Designing a minibinder against the sulfur relay protein TusD/DsrE

A surface that mixes hydrocarbon with charged and polar groups poses a double problem: a binder must cover the nonpolar side chains while replacing the hydrogen bonds to water that buried polar groups give up. The site on the sulfur relay protein TusD/DsrE from Idiomarinaceae was such a surface, with a largely nonpolar helix, strands offering backbone hydrogen bonds, and scattered glutamines and arginines.

The target sequence was: MSKLCLVLQRSINEASFSERALRFARQAVSEGHQLNCVFFYRQSVDHAQNNLNGDSKALQQQWQSFSQQSQVPLVACHTVAERLNINDFAEGFEDSGLTALVAAMAQADRTLQF

The starting minibinder, of 90 residues, was: GDEKIIEKIEKLFEKADKQEEAAIVPQARLELENGNTIRIWLSNIGSEDGFAGVVVKDKNGEKIIFDSFDEDLSPEELKEKILELVKKYQ

A model of the two together, with the target as the first chain:
Amino acid sequence: MSKLCLVLQRSINEASFSERALRFARQAVSEGHQLNCVFFYRQSVDHAQNNLNGDSKALQQQWQSFSQQSQVPLVACHTVAERLNINDFAEGFEDSGLTALVAAMAQADRTLQF
Amino acid sequence: GDEKIIEKIEKLFEKADKQEEAAIVPQARLELENGNTIRIWLSNIGSEDGFAGVVVKDKNGEKIIFDSFDEDLSPEELKEKILELVKKYQ
Repeated sequence: MSKLCLVLQRSINEASFSERALRFARQAVSEGHQLNCVFFYRQSVDHAQNNLNGDSKALQQQWQSFSQQSQVPLVACHTVAERLNINDFAEGFEDSGLTALVAAMAQADRTLQF
Repeated sequence: GDEKIIEKIEKLFEKADKQEEAAIVPQARLELENGNTIRIWLSNIGSEDGFAGVVVKDKNGEKIIFDSFDEDLSPEELKEKILELVKKYQ
């Protein structure tokens, strides 16, 4: 059992990065690892955007379902959200700053970025 | 001594500069002579996707600093900030 922290950085529109992260997150939890959070930084804060459509909405729903089932928090960076004019986060996404990421990294055995 | 600390800092920046698409975020732990510790995480430094975090604890494990660095810092500026922390808490 390892304690892990995940950081995403690419837009949800670059779906392959998000899909690889989600696949890793699901596998890590299924193998008994503890994932303390998935942190959305830079362009990936758009995962928390309302009014996504098409494939992006479906991918967002997969993250939301994963978080609900695993109890892993999805945390999006507040400062980046302001720069991107994302004011209301979709259900299941927490609004926090980079200090939350540093806290998660300090408690984790490893942090992986996507 | 200082030479080992500098070597750890240089190694950390080398790892952060060579990040892959999906990679373990490089980190370093600097144990200072007075018992203070500095932990640093660096990711993709010098790019738009970069971030850096720092935790400074005293010899009793009490948190002194728990923060991130400004995303606009160059690698050189970030290294200078880290060396300033070492000097300040050593």

All structures and binding outcomes here were computed, reflecting the predicted quality of the interface, and none was tested by experiment.

In the starting model, binder loop residues Ala23 and Val25 paired their backbones with target Gln113 and Thr111, while binder strands laid Trp41, Phe51, Phe66 and Ser68 against the target's helical residues from Leu98 to Ala106. Each variant was made from, and compared with, the best design so far, called the parent.

The predicted consequence of V25A with N44Q was greatly weakened binding. Besides its backbone bond, binder Val25 had packed against target Thr111 and Gln113, whereas binder Asn44 had only grazed Gln9 and Gln113. Shortening the valine may have removed support for the pairing, but the variant could not be placed reliably on the target, and neither substitution could be blamed alone.

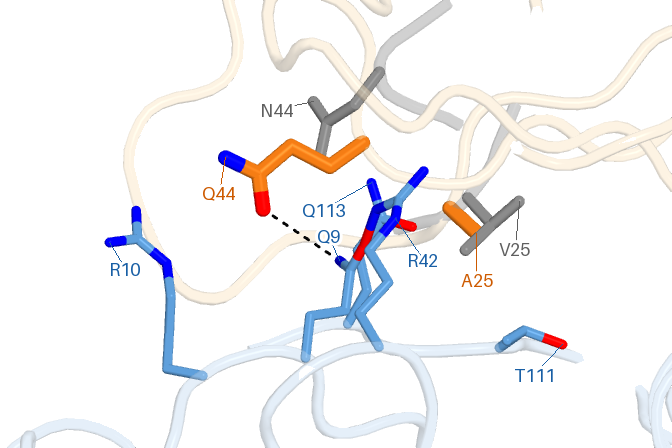
V25A and N44Q near target Gln9, Thr111 and Gln113, with old side chains gray, new ones orange and target residues blue. Each close-up shows one of several predicted models, with close polar atoms joined by dashes; the text follows the consensus of the predictions, so the two can differ.

For G50Q with F66Y, modelled binding moved in neither direction. Binder loop position 50 kept its hydrogen bond to target Arg42, which needed only the backbone. On the fourth strand, Tyr66 merely brushed target Val102, where phenylalanine had packed against Val102 and Ala103. New packing by binder Ile64 and Phe69 may have compensated.

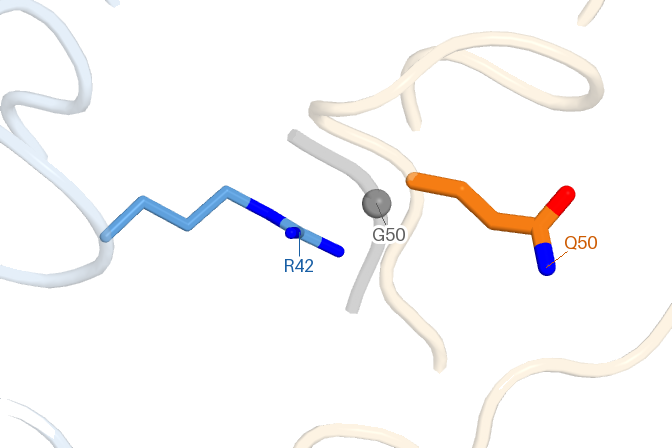
G50Q beside target Arg42.

Predicted affinity following S68A turned out higher, and this variant became the parent. Serine and alanine at this fourth-strand position both rested against target Leu98. Removing the hydroxyl plausibly lowered the cost of stripping away water beside a nonpolar side chain.

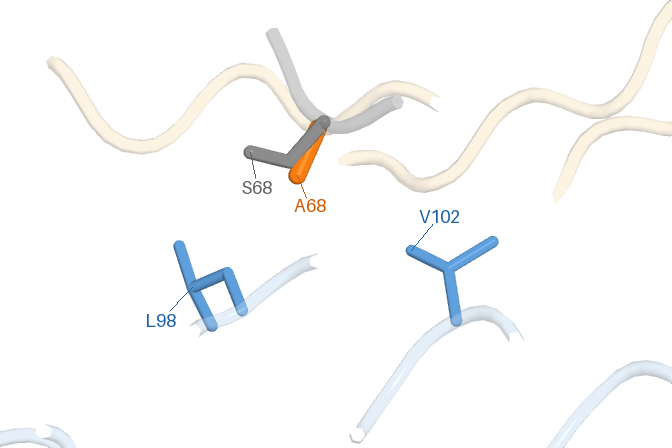
S68A with target Leu98 and Val102.

The S43N variant's computed affinity probably stayed level with the parent's. On the binder's second strand, serine's hydrogen bond to target Gln113 gave way to packing, while the backbones of binder Glu20 and Ala22 gained bonds to that glutamine. The exchange appeared even and was not kept.

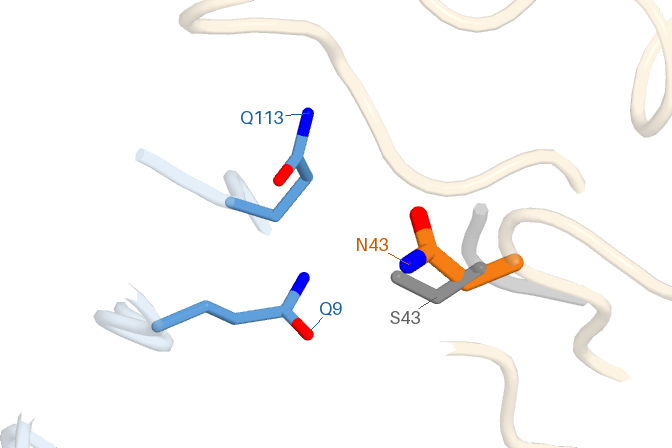
S43N with target Gln9 and Gln113.

F66Y alone was predicted to preserve binding. Tyrosine again loosened the contact with target Val102, while binder Glu21 engaged target Phe17 and Arg20, and binder Asp67 bonded to target Thr99. Close aromatic packing at position 66 thus seemed replaceable, but the parent stood.

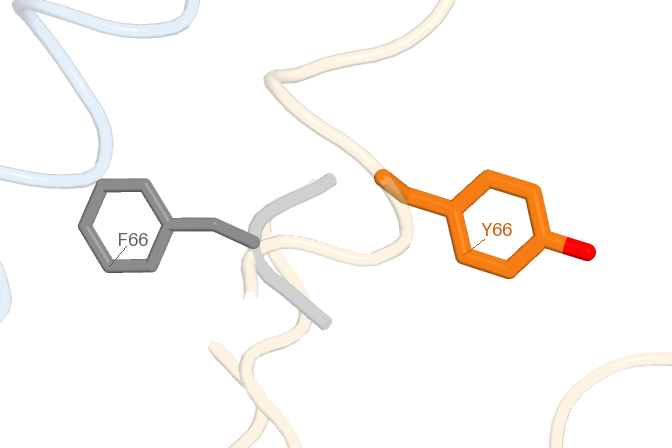
F66Y, with the old binder overlaid on the new pose.

N44Y with D49Q shifted computed binding neither up nor down. In the binder loop, Tyr44 found no lasting partner in place of asparagine's faint contacts, and position 49 traded packing against target Arg42 for a backbone hydrogen bond to it. Neither substitution was retained.

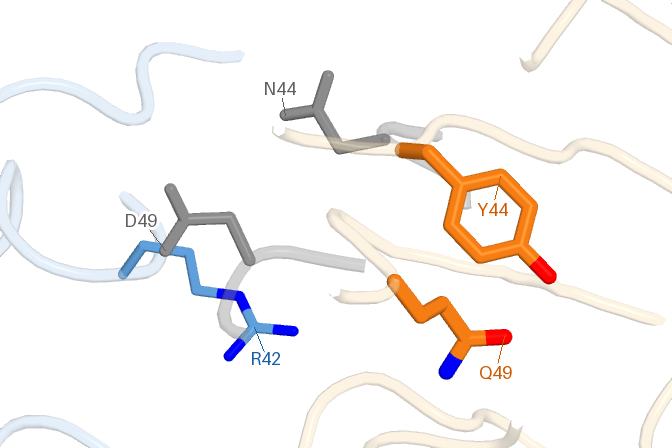
D49Q and N44Y near target Arg42, with the old binder overlaid on the new pose.

After A22D with F66N, modelled affinity came out higher, and both were carried forward. Binder Asp22 kept alanine's packing against target Phe114, adding a salt bridge to Arg20 and a backbone pairing with Gln113. Binder Asn66 still packed against target Val102, reached Ala103, and bonded to the backbone of Thr99, as a phenyl ring could not. Either set of polar contacts could have outweighed the lost packing of binder Ile24 against target Arg110.

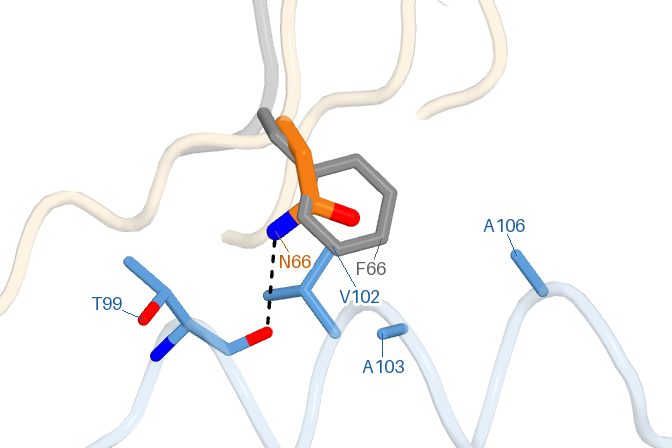
F66N with target Thr99, Val102, Ala103 and Ala106.

The variant carrying S43G and D49E probably matched the parent in predicted affinity and was set aside. Glycine lost serine's hydrogen bond to target Gln113. Glutamate only skimmed target Arg42, giving up aspartate's packing there, its backbone bond to Tyr41 and its salt bridge to Arg83. Binder Glu71 gained a bond to target Tyr41, but the contacts did not fully explain this tolerance.

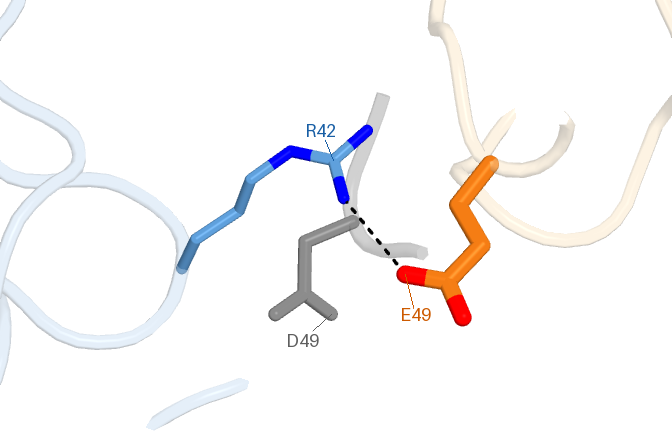
D49E near target Arg42, with the old binder overlaid on the new pose.

The computed effect of D67F was weakened binding, so aspartate stayed. Both side chains at this fourth-strand position made only glancing contact with target Thr99 and Val102. However, binder Trp41, Phe51 and Asn66 lost packing against target Val102, Leu98 and Ala103, respectively. Although binder Ile24 regained target Arg110, the bulky ring may have disturbed how the sheet sat on the helix.

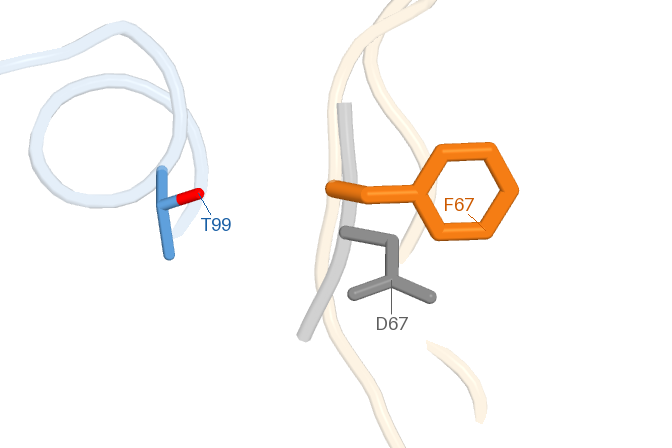
D67F beside target Thr99.

With I24R and N44L, predicted binding showed no clear movement, and the parent remained. Where isoleucine had made light contact, binder Arg24 packed against target Arg110 and Leu112, but repulsion between the arginines may have cancelled the benefit. Leu44 could not keep asparagine's hydrogen bond to target Gln9, which binder Ser43 took up.

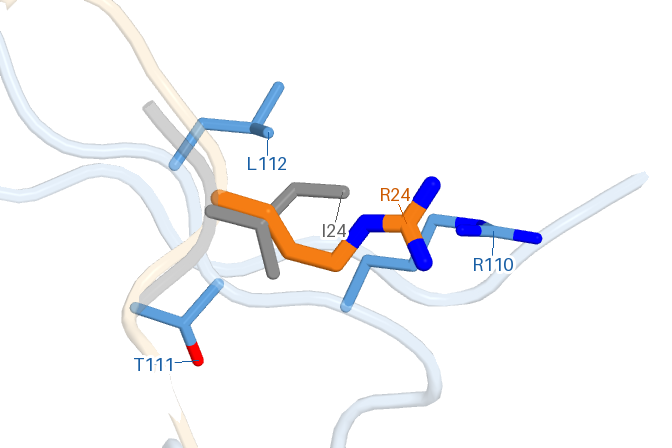
I24R with target Arg110, Thr111 and Leu112.

Expected affinity following E21D was essentially unchanged. The shorter acid kept both the loop's salt bridge to target Arg10 and its packing against Phe17, suggesting that reach mattered little here. It was not adopted.

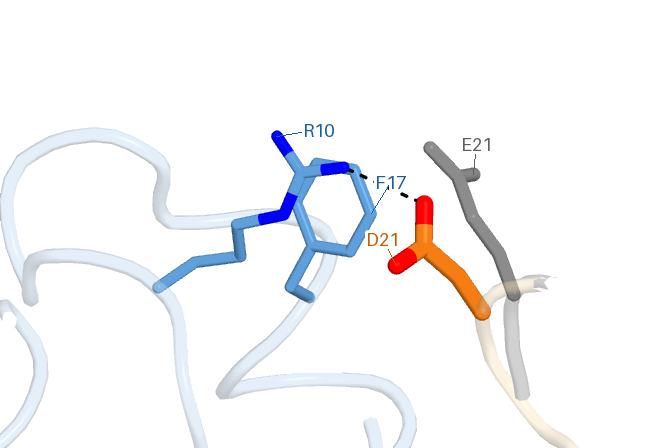
E21D with target Arg10 and Phe17.

The modelled affinity of the variant combining V25I and S43N probably rose above the parent's, and both substitutions were kept. Binder Ile25 preserved valine's backbone bond to target Thr111 and its packing against Thr111 and Gln113, perhaps filling the space better. Position 43 switched its hydrogen bond from target Gln113 to Gln9, and binder Arg39 gained packing against target Ala106. The earlier neutrality of S43N hinted at a role for isoleucine, but that result came from a different parent.

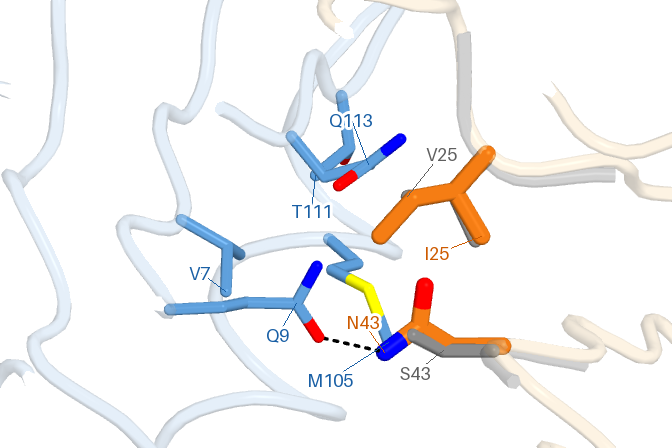
V25I and S43N with target Val7, Gln9, Met105, Thr111 and Gln113.

E21G resulted in stronger predicted binding and entered the parent. Glycine surrendered the salt bridge to target Arg10 and the packing against Phe17, bonding instead through its backbone to Gln113. Binder Asn44 also gained a bond to that glutamine, while binder Glu20 and Asp22 lost theirs. Glycine's conformational freedom may have let the loop settle more favorably, and a salt bridge exposed to water is often worth little.

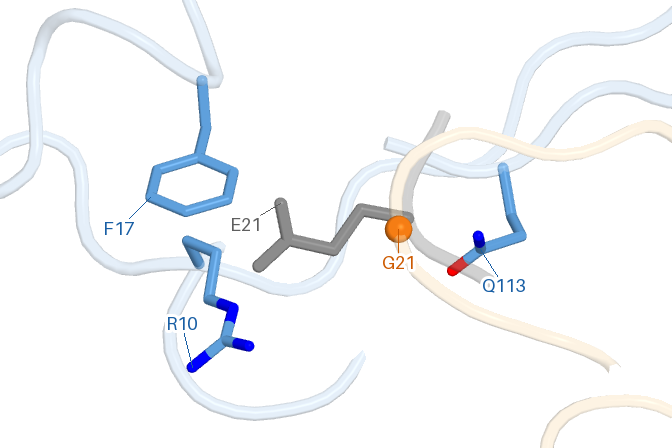
E21G with target Arg10, Phe17 and Gln113.

For W41Y, the direction of computed binding was downward. From the second strand, binder Trp41 had spanned target Val102, Met105 and Ala106, but tyrosine reached only Met105. Binder Arg39 also lost its hydrogen bond to the backbone of target Ala106. The broader indole apparently covered the helix better, and it was retained.

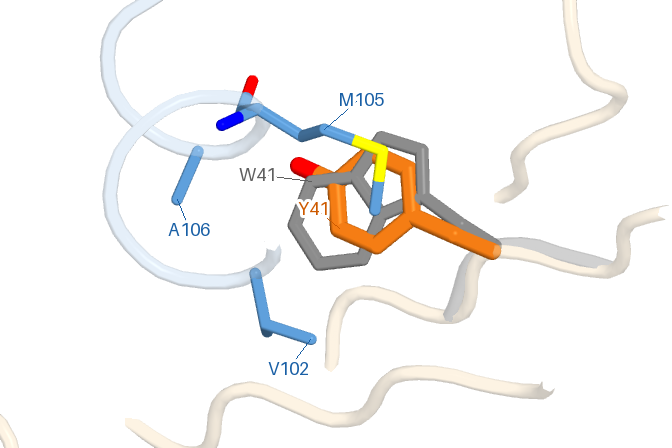
W41Y with target Val102, Met105 and Ala106.

Predicted affinity after A23G with I25V turned out lower, and the pair was discarded. Both positions kept their listed partners on the target strand, yet binder Gly21 and Asn44 lost hydrogen bonds to target Gln113, as did binder Asn43 to target Gln9. A looser backbone at 23, a smaller side chain at 25, or both may have unsettled this network.

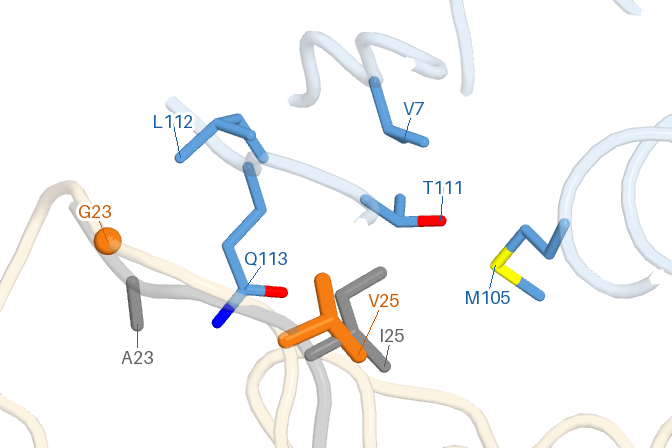
I25V and A23G with target Val7, Met105, Thr111, Leu112 and Gln113.

The variant with R39Q and W41Y probably sank below the parent in modelled affinity. Binder Gln39, on the second strand, scarcely reached target Ala106, whose backbone arginine had bonded, and tyrosine again contacted only Met105. Binder Asp49 also lost packing against target Arg42. Since W41Y was unfavorable alone, any separate cost of R39Q remained unknown.

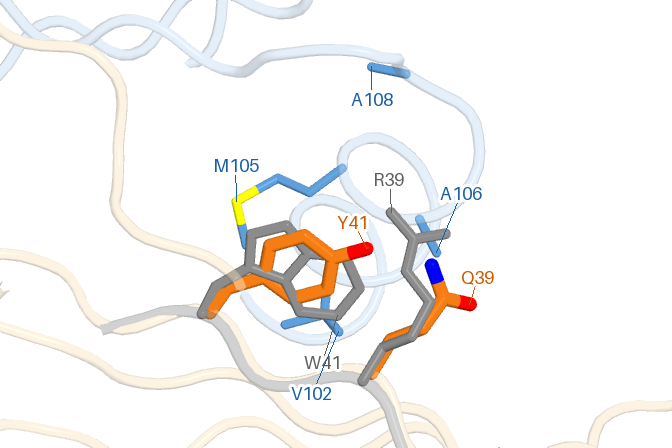
W41Y and R39Q with target Val102, Met105, Ala106 and Ala108.

The best design therefore carried E21G, A22D, V25I, S43N, F66N and S68A. Its interface was modelled with confidence, and its predicted binding was far better than that of the starting design.

Its sequence was: GDEKIIEKIEKLFEKADKQEGDAIIPQARLELENGNTIRIWLNNIGSEDGFAGVVVKDKNGEKIINDAFDEDLSPEELKEKILELVKKYQ

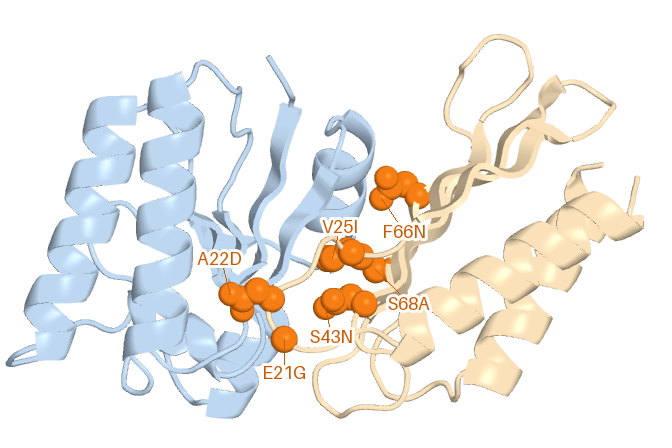
The final complex, with the target pale blue, the binder pale orange and side chains that differ from the start as orange spheres.

Along the target strand, the predictions favored backbone pairing from binder Ala23 and Ile25 to target Gln113 and Thr111, with a substantial branched side chain at 25. They also favored a flexible glycine at binder position 21 and, as parts of paired substitutions, an acid at 22 facing target Arg20 and an amide at 43 facing target Gln9. Over the target helix, they favored the broad ring of binder Trp41, a small nonpolar residue at 68 and, again within a pair, asparagine at 66. Binder Phe51 packed there too but was never varied, while positions 49 and 50 tolerated change.

The changes to avoid, by these predictions, were shrinking binder Trp41 to tyrosine, placing a bulky ring at 67, and the combinations that trimmed position 25. A positive charge beside target Arg110 brought no evident gain.